Researcher: The target is the methylated-DNA-[protein]-cysteine S-methyltransferase DNA binding domain-containing protein from Micrococcaceae.

Target sequence: MNEAGVQEPIEYGQAVHQLARLIPAGAVLSYGDVAELLGSGGPRQVGKAMALAPGGTPWWRVLRANGSIADPLMPVALEHWNEEKLALPEKKVDMNKFRWNPTPAAWDEIDILRSSLGNPKMSEMDDEL

Starting minibinder: QEEYFSPSMAQYMYFLLEDDEPPTEEEWEDLREFAEKMLENYEEYFGEETGEAFLELLKKILQ

Backbone model:
């Protein structure tokens, strides 16, 4: 925190890591979904941030848009996906079925991340006056 | 205690190498740094068959 008591803006990569940790077991996002929820960036920027993620970050829940992961990761990813009961028709996750739909409580956390990046909160985009 | 490099590091490398646009010079620097670090631990994250193909990719990036 700075001298004004206002939360300092966080780096984009930190926001990506924190959002990834919010994804519950059994749900997934694409790299583009992460950028969309944060309100800025794109798949390449999210991918770089995930490459630098600290240990414990659930990397197997952030996937390509088609639900795939790079071949070298497939053995480890399959273990995680099986544990989380993600249905796997062909060593891929069905993104339409398992895409995370955040709860209101999760949206509160996402809005904190969006504000920390200088982006509008999703709650402020409702018609509440 | 934790994985030193996220498996997502390999994912990012494939993103950059599979994209229609080539990596920028800065992204090439990222690729080389990640390749060096992944060579230190590649067998823990990649099965022997997958690791061999990936090992050759890492070596090509670093040459």

All structures and binding effects here are computed rather than measured.

True or false: P7I, S8M and Q11M together would cost the binder some binding.

Modeller: True, the predicted loss is large. In the starting binder's first helix, P7 rests against target W59 and L73, S8 meets target M50, and Q11 hydrogen-bonds to the backbone of target A70. The variant cannot be placed reliably, so crowding or a lost polar contact are only possible explanations. The starting design stays.

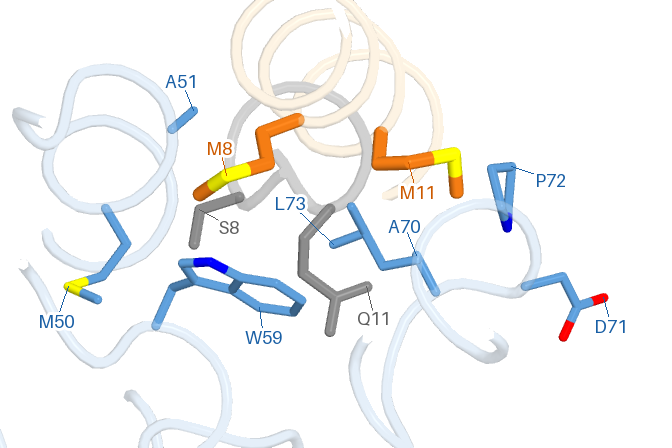
Q11M and S8M near target M50, W59 and A70, with old side chains gray, new ones orange and target residues blue. Each close-up shows one of several predicted models, with close polar atoms joined by dashes; the discussion ignores those that don't recur across predictions.

Researcher: Would E2D, Y12F and F34E hurt how this binder sticks?

Modeller: Yes, they're predicted to hurt, and are dropped. Binder E2 has no lasting contact, but Y12 lies against target G47, K48 and A51, and F34 against target A51 and L52. The new arrangement is uncertain, though glutamate seems poorly suited to that last, nonpolar patch.

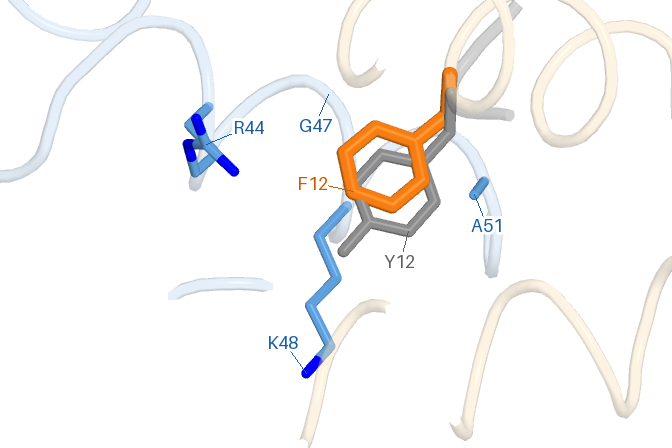
Y12F beside target G47, K48 and A51.

Researcher: Is the E27K, F46M variant a weaker or stronger partner?

Modeller: Weaker, by prediction, so the starting design stands. Binder E27, in the second helix, forms a salt bridge with target R44, while loop residue F46 touches target L73. Lysine could turn attraction into repulsion, but no dependable structure confirms that.

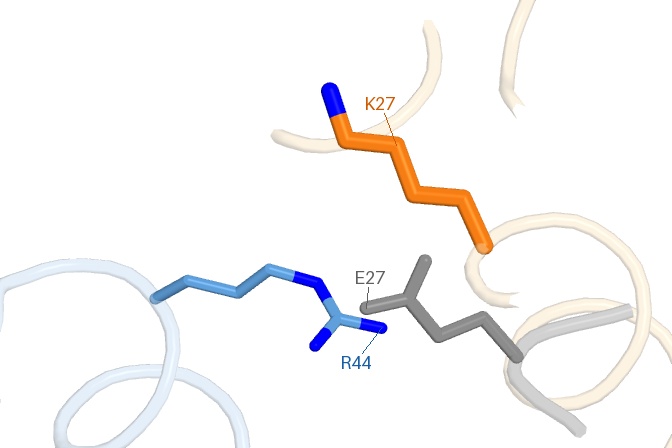
E27K beside target R44.

Researcher: True or false: Y14R with F46Y would cost some binding.

Modeller: True, predicted binding falls, and neither is kept. Binder Y14 covers target A70 and P72, next to the target L73 that F46 meets. Added charge and polarity may suit this greasy stretch badly, although the new contacts are unresolved.

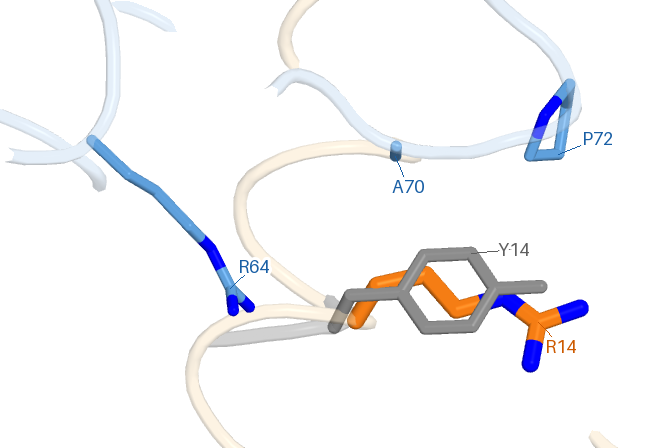
Y14R near target R64, A70 and P72.

Researcher: Would Q1S and Q11E hurt the binder's hold?

Modeller: No, they're predicted to help. Binder position 1 makes no steady contact either way. E11 keeps glutamine's contacts with target Y31 and I69 and its hydrogen bond to the A70 backbone, and adds a salt bridge to target R64. Gaining a complementary charge with little change in shape is the likely benefit, though the trial doesn't isolate it. Both mutations enter the best design so far.

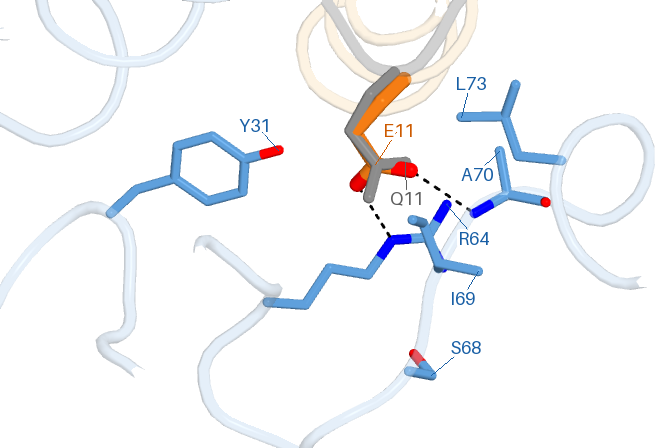
Q11E among target Y31, R64, I69 and A70.

Researcher: Does adding Y4F and L16K make a weaker or stronger partner?

Modeller: Much weaker, the prediction says, so both are discarded. Binder loop residue Y4 touches target P54 and G55, and L16 leans on target R44. The variant's placement is unclear, but lysine beside that arginine could be repelled.

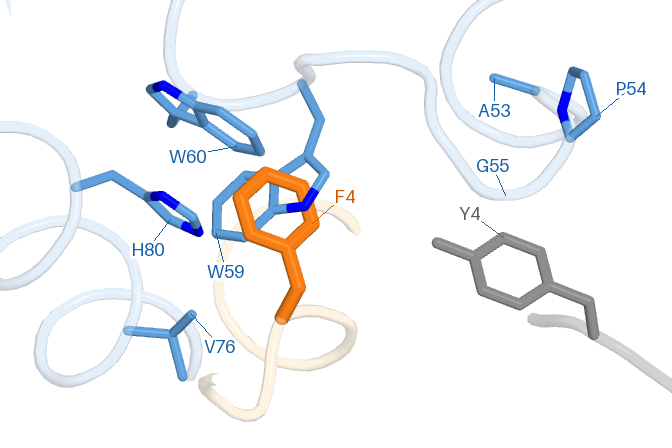
Y4F near target P54 and G55, with the variant overlaid on the earlier design's pose.

Researcher: True or false: Y4W, P7A and E11K would cost binding.

Modeller: True, a great deal in the prediction, and none is kept. E11K reverses the charge facing target R64, P7A trims a side chain touching target W59, and Y4W enlarges the ring by target P54 and G55. Without a trustworthy complex, repulsion remains only a plausible cause.

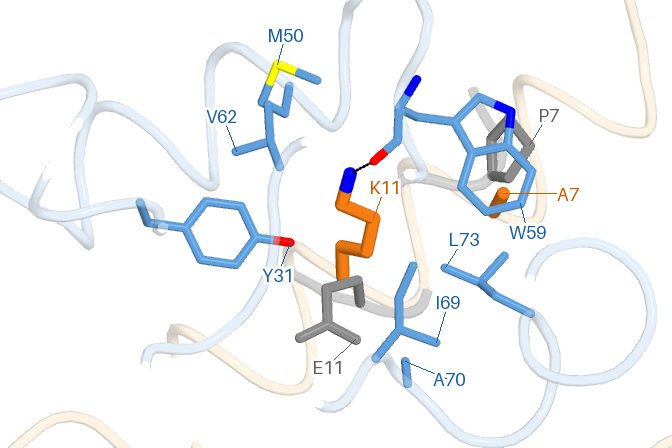
E11K and P7A near target Y31, W59 and I69.

Researcher: Would Y12D and L16W hurt how it sticks?

Modeller: Yes, they're predicted to hurt badly, and are dropped. Aspartate might seem a match for target K48, but it removes the ring spanning target G47, K48 and A51. Tryptophan may also be too bulky by target R44. Both ideas are inferences, since no clear binding arrangement emerges.

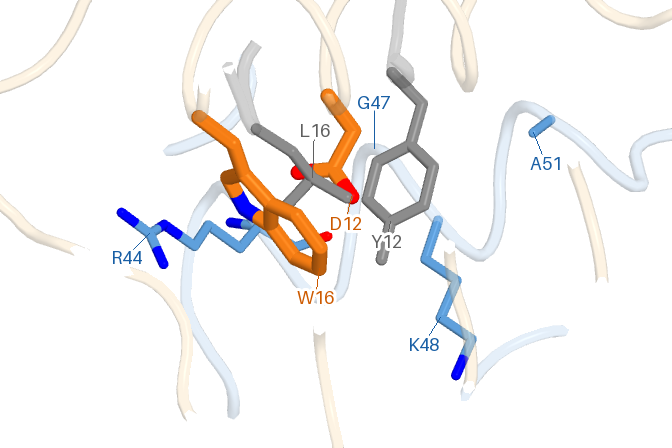
Y12D and L16W beside target R44, G47, K48 and A51.

Researcher: Is the E11Y, E21N, F46Y variant weaker or stronger?

Modeller: Far weaker, as modelled, so it is set aside. It removes the acids that pair with target R64 and R44, at binder positions 11 and 21 respectively, and adds a hydroxyl to the ring against target P72. Lost charge pairing could explain this, though the variant's fit is uncertain.

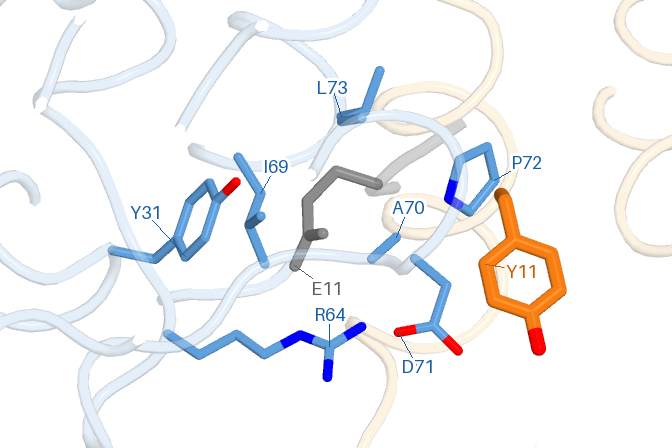
E11Y near target Y31, R64 and A70, with the variant overlaid on the earlier design's pose.

Researcher: True or false: Y4F with T50D would cost some binding.

Modeller: False; it gains predicted binding, and both carry forward. In the binder's third helix, D50 settles against target P72, which threonine only grazes, while F4 lets go of target P54 and G55. Binder E11 gains a hydrogen bond to target Y31, and F15 gains packing against target Y31 and R64.

In exchange, binder S6 loses its hydrogen bond to the target M50 backbone, E21 its salt bridge to target R44, and E11 its packing against target R64, though that salt bridge survives. The benefit may come from this broader resettling.

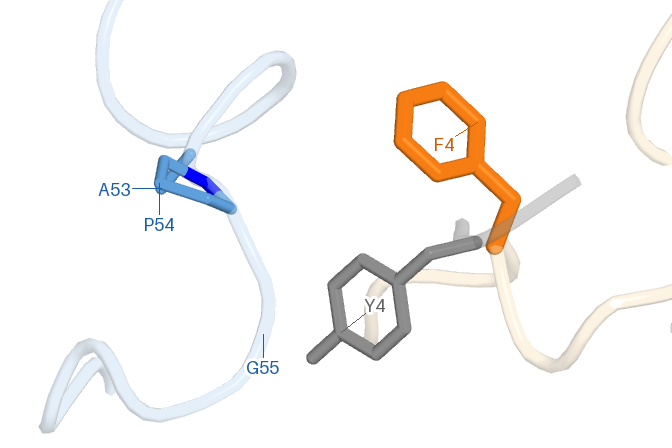
Y4F near target A53, P54 and G55.

Researcher: Would S8M and Y42V hurt the binder's grip?

Modeller: Yes, they're expected to, and the pair is dropped. Binder M8 reaches target Y31 and W59 as well as serine's partner, M50. Target L73 gains contact with binder P7 but loses binder A10. Binder loop position 42 has no steady target contact before or after. These contacts don't explain the decline.

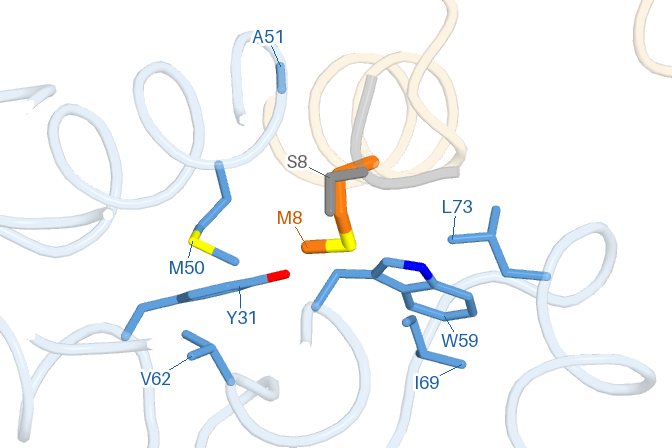
S8M among target Y31, M50 and W59.

Researcher: Is the E11I, Y12F variant a weaker or stronger partner?

Modeller: Much weaker, by prediction, and it isn't kept. Isoleucine cannot reproduce E11's salt bridge to target R64 or its side-chain hydrogen bonding, and Y12F removes a hydroxyl from the ring by target K48. With no reliable structure for the variant, either could contribute.

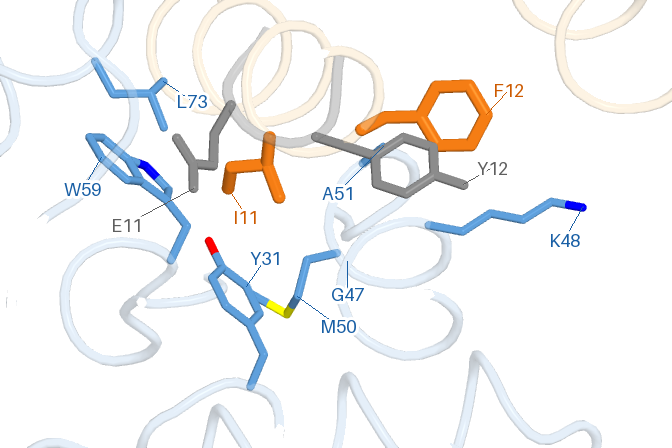
E11I and Y12F near target Y31, G47, K48 and A51.

Researcher: True or false: P7R, E11L and F46V would cost binding.

Modeller: True, computed binding drops sharply, and all are discarded. Leucine removes the charge facing target R64, arginine replaces a compact proline against target W59, and valine offers less surface to target P72 and L73. Each could matter, but where this variant sits is unresolved.

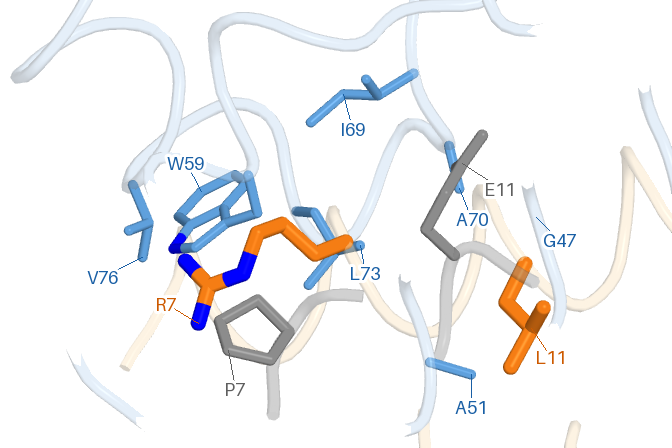
E11L and P7R near target W59, I69 and A70, with the variant overlaid on the earlier design's pose.

Researcher: Would P7Y, S8V and D30W hurt how it sticks?

Modeller: Yes, severely in the prediction, so none stays. Binder D30, in the second helix, gives up the charge that pairs with target K48. Tyrosine and branched valine may also fit poorly at the start of the first helix, by target W59 and M50. The new contacts can't be assigned.

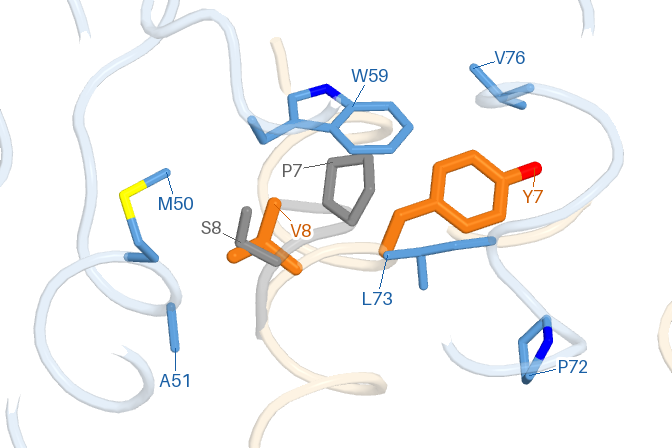
S8V and P7Y near target M50, W59 and L73.

Researcher: Is the F5R, S8M, D19S variant weaker or stronger?

Modeller: Stronger, the prediction suggests, and it becomes the best design so far. Binder M8 again extends from target M50 to Y31 and W59, and binder P7 gains target V76. In the binder's loops, R5 brushes target A53 where F5 has no steady contact, and S19 only skims target R44, giving up aspartate's salt bridge. Flexible methionine plausibly suits the aromatic patch, but it also appears in the losing pair with Y42V, so its companions seem to matter.

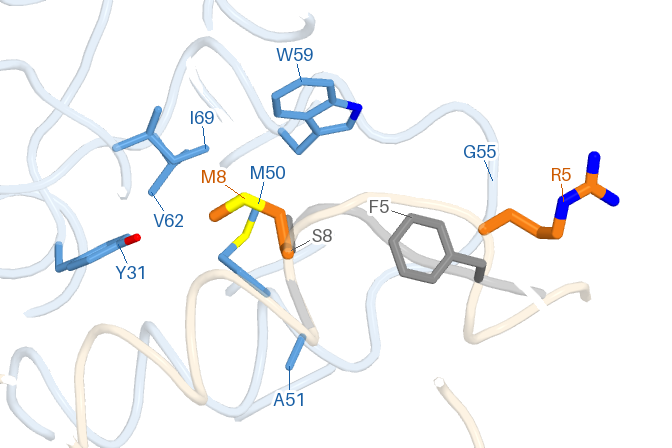
S8M and F5R near target Y31, M50, G55 and W59.

Researcher: True or false: the binder mutations F4D and A53L would cost binding.

Modeller: False; predicted binding is about the same, and neither is adopted. Binder position 4 trades a faint touch on target A53 for contact with target G55. The binder's own position 53, in the third helix, makes no lasting target contact with either side chain.

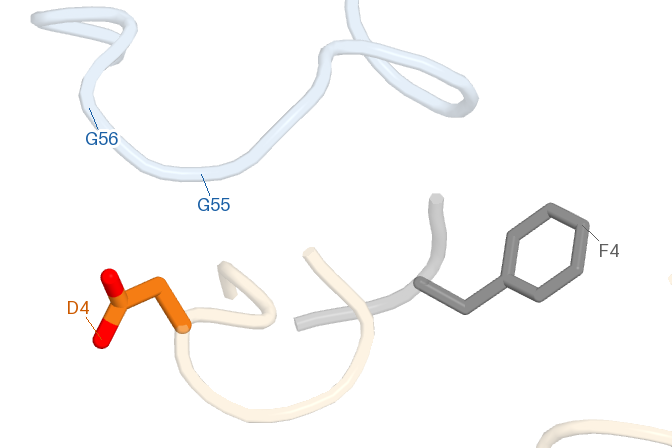
F4D near target G55 and G56, with the old binder overlaid on the new pose.

Researcher: Would Y14N and D30T hurt the binder's hold?

Modeller: Yes, they're predicted to hurt greatly. Binder Y14 covers target A70 and P72, whereas N14 only grazes target R64 and A70. T30 still touches target K48, but a hydrogen bond replaces the salt bridge. Binder P7, A10 and F46 also lose target V76, L73 and P72 respectively, suggesting that this nonpolar edge loosens. Both mutations are dropped.

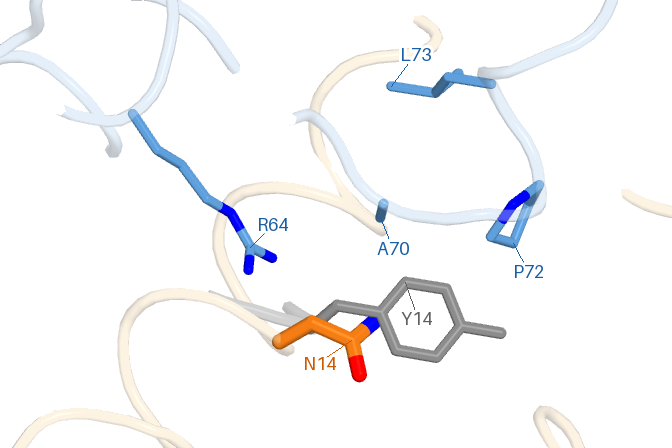
Y14N near target R64, A70 and P72.

Researcher: Which design is best overall?

Modeller: The one carrying Q1S, Y4F, F5R, S8M, Q11E, D19S and T50D. It is predicted to bind far better than the start, with a confidently modelled interface.

Final sequence: SEEFRSPMMAEYMYFLLESDEPPTEEEWEDLREFAEKMLENYEEYFGEEDGEAFLELLKKILQ

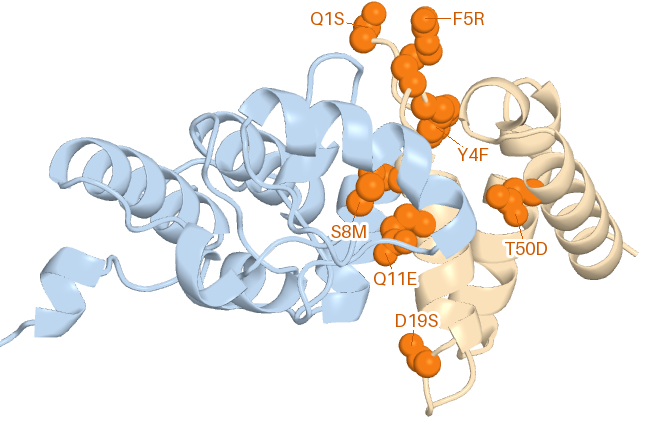
The final complex, with the target pale blue, the binder pale orange and side chains that differ from the start as orange spheres.

Researcher: What does this target want from a binder?

Modeller: The predictions favor acids facing its basic residues: binder E11 and E18 at target R64, E27 at target R44, and D30 at target K48. Binder E11 also hydrogen-bonds to target Y31 and the A70 backbone, and every variant replacing it fares far worse, though always alongside other mutations.

They also favor nonpolar packing, led by the first helix. Compact binder P7 and A10 meet target L73, and M8 can span target Y31, M50 and W59. Aromatic rings cover much of the rest: binder Y12 and F34 around target A51, Y14 and F46 around target P72, and F15 by target Y31. Aspartate at binder position 50 fits beside target P72, while position 4 and the acid at 19 appear negotiable.

The predictions argue against lysine facing the target's arginines, replacing binder P7, or stripping rings from the aromatic contacts, with the caution that each lesson comes from mutations made in combination.